The target is a DUF3577 domain-containing protein from Burkholderiales: MAQANTPKYFDAHLRGLGYVRRVREVKPKKGAPFLSCSISIFHGEAQEGSADSLTWLNCDVKIVGKEAIKVMSEKLQEAANDSNRKVLASVTIGDPYIDTYKITSGTRAGQTGVVLKGRLLKIHMAKVDGVMVYQYVEPEASAEGVRTGTDDN

The starting design is an 88-residue minibinder: GKDPRDLGPDEQAERARDIREFARRLFRNLLRQLEIVLSRAEGSTDPGRRARARAYMARLIANIIPLVPLALDADRARFAATLARIAR

Co-folded model of the target and the binder:
Amino acid sequence: MAQANTPKYFDAHLRGLGYVRRVREVKPKKGAPFLSCSISIFHGEAQEGSADSLTWLNCDVKIVGKEAIKVMSEKLQEAANDSNRKVLASVTIGDPYIDTYKITSGTRAGQTGVVLKGRLLKIHMAKVDGVMVYQYVEPEASAEGVRTGTDDN
Amino acid sequence: GKDPRDLGPDEQAERARDIREFARRLFRNLLRQLEIVLSRAEGSTDPGRRARARAYMARLIANIIPLVPLALDADRARFAATLARIAR
Repeated sequence: MAQANTPKYFDAHLRGLGYVRRVREVKPKKGAPFLSCSISIFHGEAQEGSADSLTWLNCDVKIVGKEAIKVMSEKLQEAANDSNRKVLASVTIGDPYIDTYKITSGTRAGQTGVVLKGRLLKIHMAKVDGVMVYQYVEPEASAEGVRTGTDDN
Repeated sequence: GKDPRDLGPDEQAERARDIREFARRLFRNLLRQLEIVLSRAEGSTDPGRRARARAYMARLIANIIPLVPLALDADRARFAATLARIAR
């Protein structure tokens, strides 16, 4: 008897577009190593005449989707970890929550920092330095020549 | 990549343009997938395939809707036409 996926988490999701940085393996005290990254997700609306109107929601995520892990490690990690390059992705993050920490350096030292955390479930599309390197394709669409991971303009 | 909070105004403006262009490309990609799935469903007599297509289309539509405000007018019109075709 086939069994569908049994959910382990409530259905709180954050969908967004953002820049990926700091792709790294984390080795916890208990459990298997996992891949994580930071994503700065566009938030709000750009106001006319003000670059400061751009607002970013900084997220630190555990990468858990099997295809997301593969795409991140094979196509995105090198660029994401290079300060001269840009990785832009459309993502779904599950189980988002707010975490706090004490800022230890700089002009804000001693203040409370805030970060959104969650589980990166899916990368819908990704671009490296202006070049599309990945797009998720629904199975029913794949037979018609929409290709995963290629910008074929 | 750089933390966006460390960017100057020109770099932030470039990032805003990059995001808008990316959103437009994503909209077109998802819409193309929706059109393909719809066309395959319209050409199928298999109830199982049509049921799966319905689920795929629902997911694609849910992913497209948040991008509508960023889409070009022509792409929004194309999406509206596709929805009308689905409603039939």

The binder's first helix lies across the target's strands, meeting L17, Y19, F42, L88 and M125. Its N-terminal loop sits near target R21 and W56, while both helices contact a target segment bearing the acidic E138 and E140. All structures here are predictions, and every change in binding is a computer model's assessment of them, not a measurement.

Each step makes one or more swaps in the parent sequence, meaning the best design so far.

## Step 1: R40Y

Binder R40, in the first helix, hydrogen bonds to the backbone of target E140. What happens with tyrosine in its place?

The swap is predicted to diminish binding sharply, so the starting design remains the parent sequence. The variant cannot be placed reliably on the target. A rigid aromatic ring may fit poorly where a flexible chain sat, but there are no contacts to confirm this.

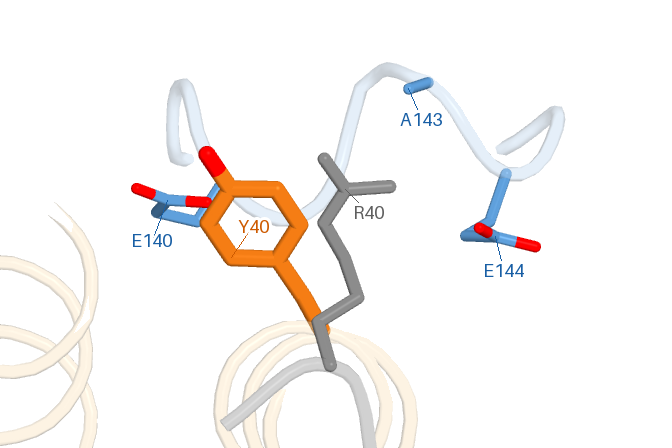
R40Y overlaid on the parent's pose near target E140, A143 and E144, with the old side chain gray, the new one orange and target residues blue. These views use one predicted model apiece and draw its polar contacts as dashes; only those that persist from model to model count as bonds in the text.

## Step 2: L26H

Midway along the first helix, binder L26 rests against target M125. How does a more polar histidine fare here?

It is predicted to boost binding greatly, and L26H joins the parent sequence. H26 keeps the M125 contact and adds packing and a hydrogen bond with target S90. Elsewhere, binder R20 gains a hydrogen bond to the backbone of target Q47, and binder R24 a salt bridge to target E48. Histidine probably suits this spot because it can both lie against methionine and pair with a serine hydroxyl.

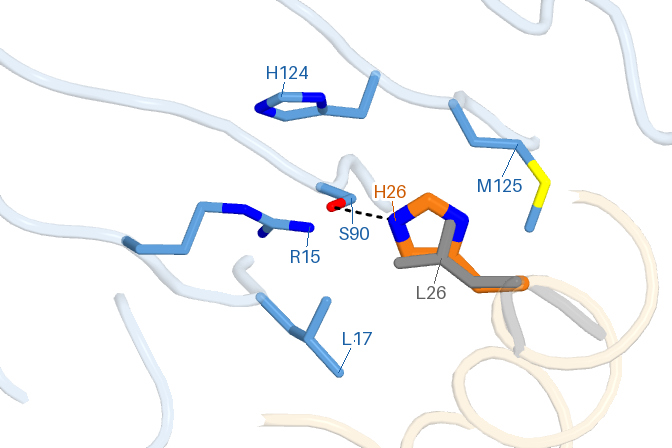
L26H with target R15, L17, S90, H124 and M125.

## Step 3: V37K

Binder V37 nestles against target E140 and A141. What does a lysine do beside that glutamate?

The result is computed to be strongly unfavorable, and valine stays. No trustworthy bound arrangement emerges. The position may need compact, nonpolar packing more than it needs a charge to complement E140.

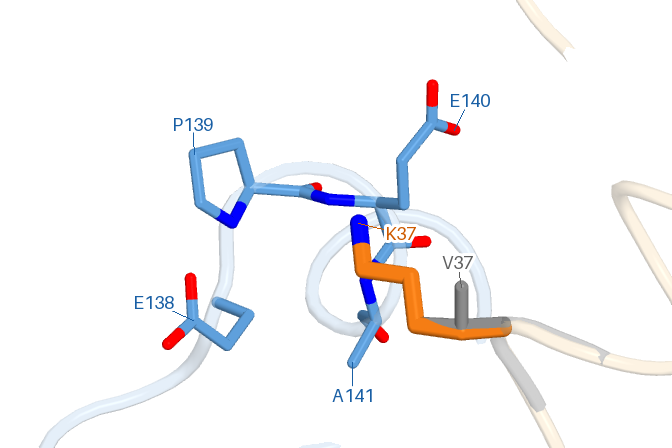
V37K overlaid on the parent's pose, beside target E138, P139, E140 and A141.

## Step 4: A16Y/H26Y

Binder A16 touches target L54, while H26 hydrogen bonds to target S90 and leans on M125. What if both become tyrosine?

Together they are predicted to destabilize the complex severely, and neither is kept. The binder's placement becomes uncertain. Both swaps add bulk, making crowding plausible, but the effect cannot be assigned to either alone.

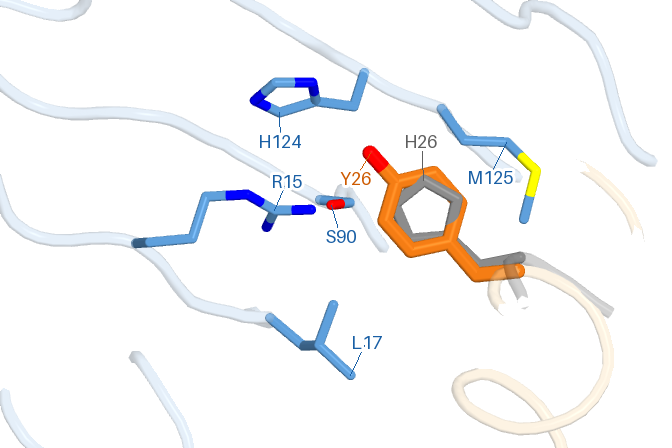
H26Y overlaid on the parent's pose, among target R15, L17, S90, H124 and M125.

## Step 5: K2R/A16N

In the binder's opening loop, K2 contacts target S83, and A16 sits against target L54. How do arginine and asparagine compare?

This pair is predicted to diminish binding greatly, leaving the parent sequence unchanged. The model finds no convincing way to seat the variant. Asparagine's polar amide may be a poor neighbor for leucine, though the arginine could also be responsible.

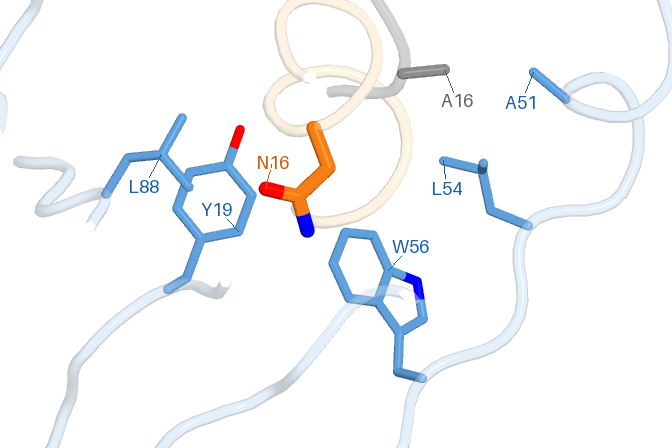
A16N overlaid on the parent's pose, with target Y19, A51, L54, W56 and L88.

## Step 6: I36K

Binder I36 makes a nonpolar contact with target A141. What follows from putting lysine there?

The swap is computed to be unfavorable and is dropped. K36 only grazes target R147. Binder Q33 also loses its packing against target V137 and A141 and its hydrogen bond to the E138 backbone, although binder Y56 gains a bond to that backbone. A branched hydrophobic side chain at 36 may help hold this target segment against the helix.

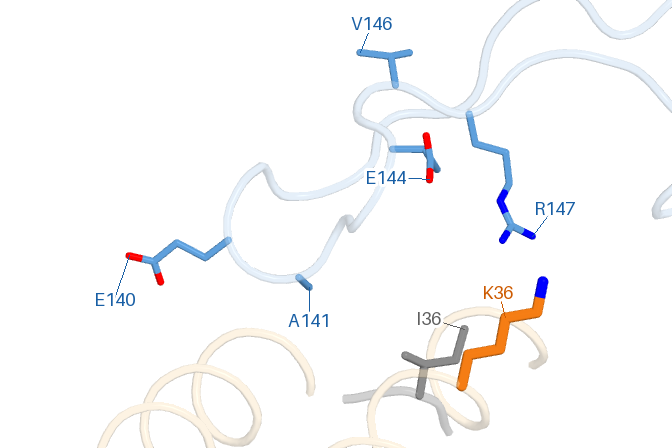
I36K with target E140, A141, E144, V146 and R147.

## Step 7: K2Q

Binder K2 lies against target S83. What is the effect of an uncharged glutamine, with nothing else altered?

Glutamine is predicted to destabilize the complex greatly, so lysine remains. There is no dependable structure to inspect, and the modest S83 contact does not explain so large an effect.

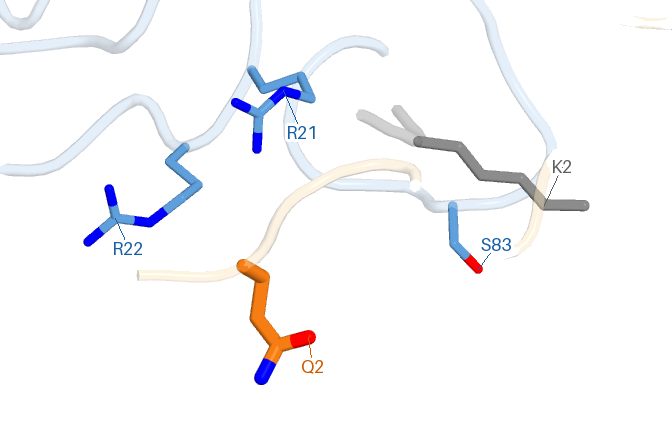
K2Q overlaid on the parent's pose, near target R21, R22 and S83.

## Step 8: R25E/Y56T

Binder R25 touches target M132, and Y56, in the second helix, lies along target E138, P139 and E140. What comes of reversing the first residue's charge and shrinking the second?

The combination is predicted to stabilize the complex, and both swaps join L26H in the parent sequence. E25 forms a salt bridge with target K127 and contacts M125 and M132. T56 still touches E138 and E140 and now hydrogen bonds to E140.

Binder R52 also gains a salt bridge to E140, and R40 a hydrogen bond to the target's S142 backbone. Meanwhile, binder D18 lets go of target Y19 and K127, and binder F22 of M132. Better polar pairing is the likely benefit, but the two swaps' shares cannot be separated.

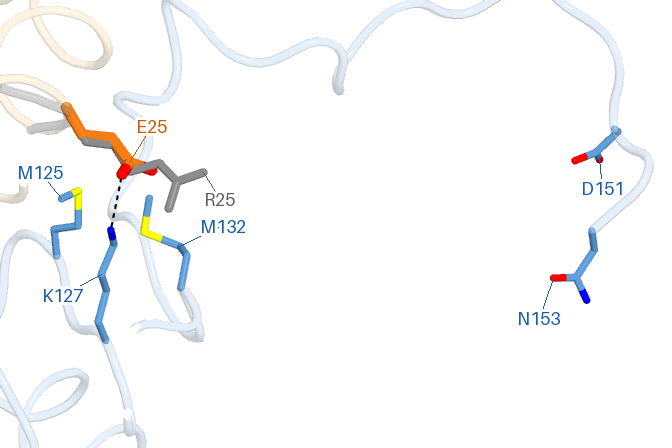
R25E with target M125, K127, M132, D151 and N153.

## Step 9: N29G/R59F

Binder N29 hydrogen bonds to target Q135, and R59 forms a salt bridge with target E138. How does the design respond to glycine and phenylalanine?

These swaps are predicted to diminish binding and are not carried forward. G29 hardly reaches Q135, and F59 rests on E138 without pairing charges. Binder E25 loses its methionine contacts and T56 its hydrogen bond, although binder R24 gains a salt bridge to target E48. Lost polar contacts or glycine's tendency to loosen helices could each contribute.

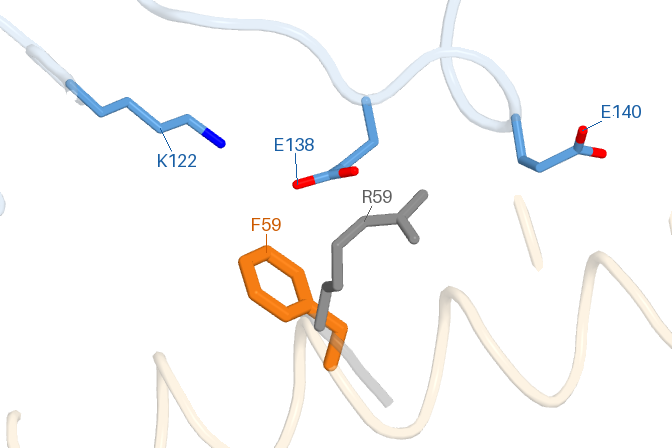
R59F with target K122, E138 and E140.

## Step 10: I19W

Binder I19 sits in a hydrophobic patch formed by target L17, Y19, F42, W56 and L88. What does the larger tryptophan make of this patch?

It is computed to be highly unfavorable, and isoleucine is retained. The model no longer settles on a bound position. Isoleucine probably fills the available space already, leaving little room for a double ring.

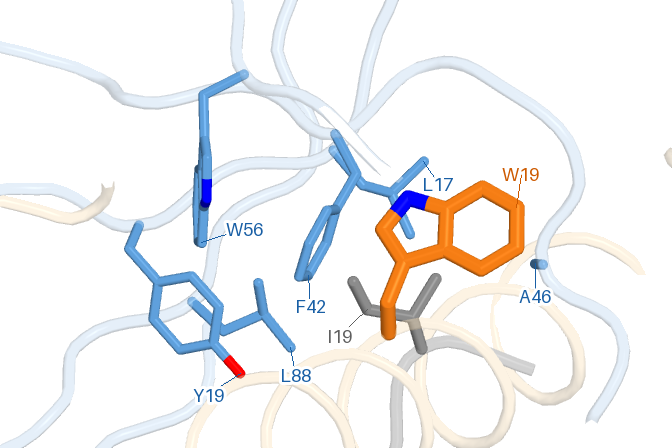
I19W with target L17, Y19, F42, A46, W56 and L88.

## Step 11: D3Y

Binder D3 makes a salt bridge with target R21 and a hydrogen bond to N58. What happens when tyrosine replaces it?

Predicted binding is about the same, and the parent sequence stands. Y3 simply leans on N58. Binder G1 loses its backbone hydrogen bonds to target A80 and D82, and binder K2 loses its S83 contact. These loop contacts appear dispensable, which makes the K2Q result harder still to explain.

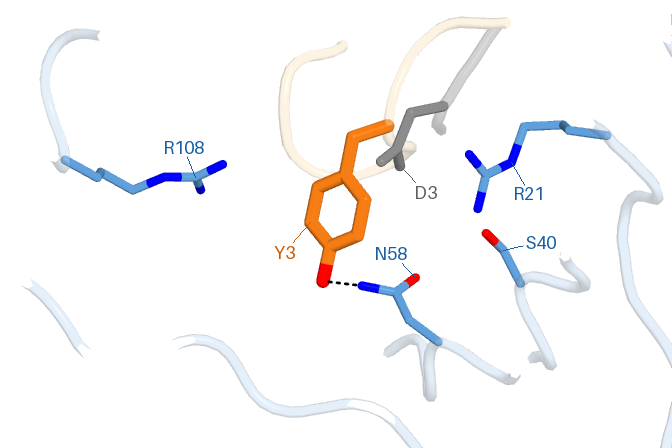
D3Y with target R21, S40, N58 and R108.

## Step 12: R20E

Binder R20 hydrogen bonds to the backbone of target A46 and Q47 and touches E48. How does a charge reversal play out?

The swap is computed to be roughly neutral and is not adopted. E20 gives up those bonds and sits near the like charge of E48, while binder I19 loses contact with target L88. The contacts suggest a penalty that does not appear, perhaps because this target loop is exposed and adaptable.

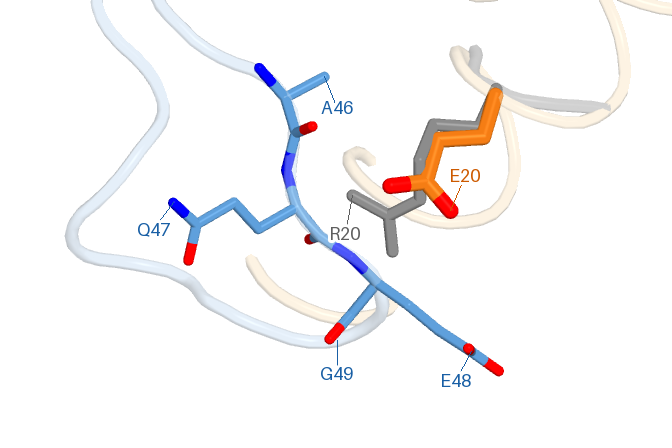
R20E with target A46, Q47, E48 and G49.

## Step 13: R40K/N63D

Binder R40 now hydrogen bonds to the backbone of target E140 and S142, while N63 just brushes target R15 and H124. What do lysine and aspartate bring?

The complex is predicted to be about as stable as before, so the parent sequence holds. K40 keeps the backbone bonds and D63 forms a salt bridge with target R15, but binder T56 loses its hydrogen bond to E140. The gain and loss may cancel, or both may be small.

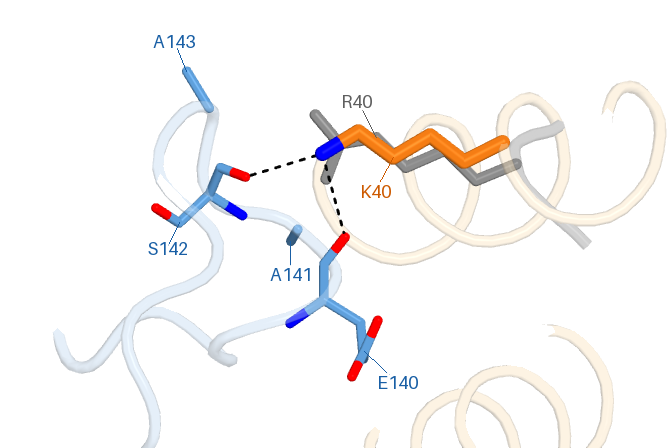
R40K with target E140, A141, S142 and A143.

## Step 14: D18V/I36V

Binder D18 now pairs with target K86, and I36 touches target A141. What if each becomes valine?

Computed binding hardly moves, and neither swap is kept. V18 loses the salt bridge and only skims target Y19 and L88, while V36 preserves the A141 contact. Binder T56 loses its hydrogen bond, but binder R15 is no longer close to the like charge of K86, which may compensate.

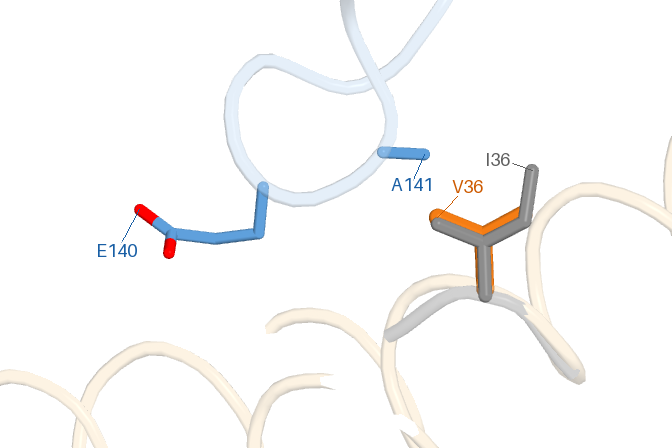
I36V with target E140 and A141.

## Step 15: A16V

Binder A16 meets target L54 with just a methyl group. How does valine do on its own?

It is computed to be essentially neutral, so alanine stays. V16 touches the same leucine and gains no new partner. There seems to be room for a slightly larger nonpolar group, with no reward for supplying one.

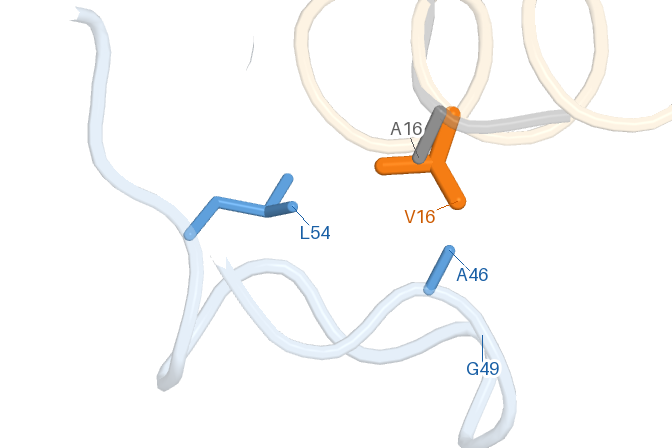
A16V with target A46, G49 and L54.

## Step 16: R40L

Binder R40 donates hydrogen bonds to the backbone of target E140 and S142. What happens with leucine, whose side chain cannot?

Binding is predicted to stay about level, and the parent sequence is unchanged. L40 settles against target E144, and binder R52 loses its salt bridge to E140. Neither charge nor hydrogen bonding seems essential at 40. Tyrosine's poor showing may therefore reflect its shape, or the different parent sequence in which it appears.

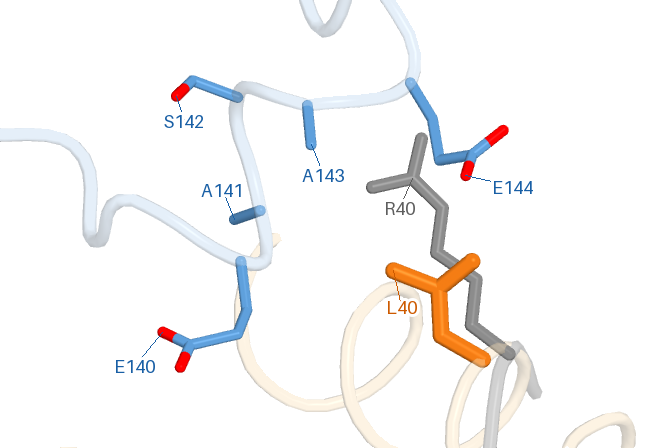
R40L with target E140, A141, S142, A143 and E144.

## What this target wants

The best design overall is the one from step 8, carrying R25E/L26H/Y56T: GKDPRDLGPDEQAERARDIREFAREHFRNLLRQLEIVLSRAEGSTDPGRRARARATMARLIANIIPLVPLALDADRARFAATLARIAR

Together, these swaps are predicted to boost binding greatly over the start, and the interface is modelled with confidence.

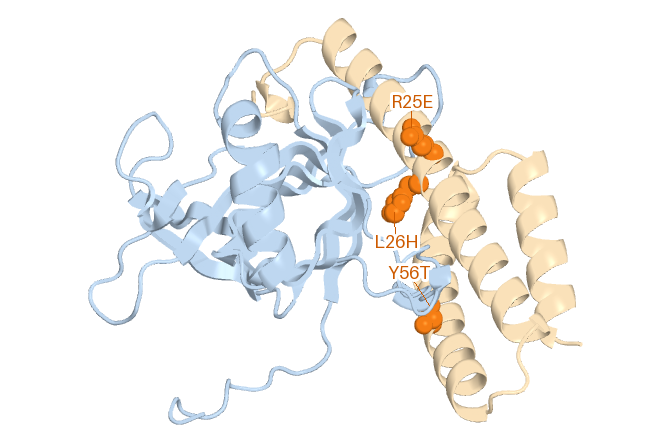
The whole final complex, with the target pale blue, the binder pale orange and the side chains changed by R25E/L26H/Y56T as orange spheres.

The predictions favor a hydrophobic center with well-matched polar groups beside it. Binder I19 and F22 cover the target's strands around L17 and L88, though F22 is never varied. Histidine at 26, reaching target S90 and M125, gives the only gain traced to a single swap. Glutamate at 25 and threonine at 56 are favored as a pair, facing target K127 and E140 respectively.

Near target A141, the predictions favor branched nonpolar side chains at binder positions 36 and 37. They also favor keeping binder N29 and R59, tested only together, opposite target Q135 and E138, and keeping K2 for reasons that remain unclear. Alanine or valine serves at 16, while positions 3, 18, 20 and 63 tolerate the swaps tried, and 40 accepts lysine or leucine.

The computed results argue against tryptophan at 19, tyrosine at 40 and lysine at 36 or 37. Even beside the target's acidic segment, a side chain's fit appears to matter more than added positive charge.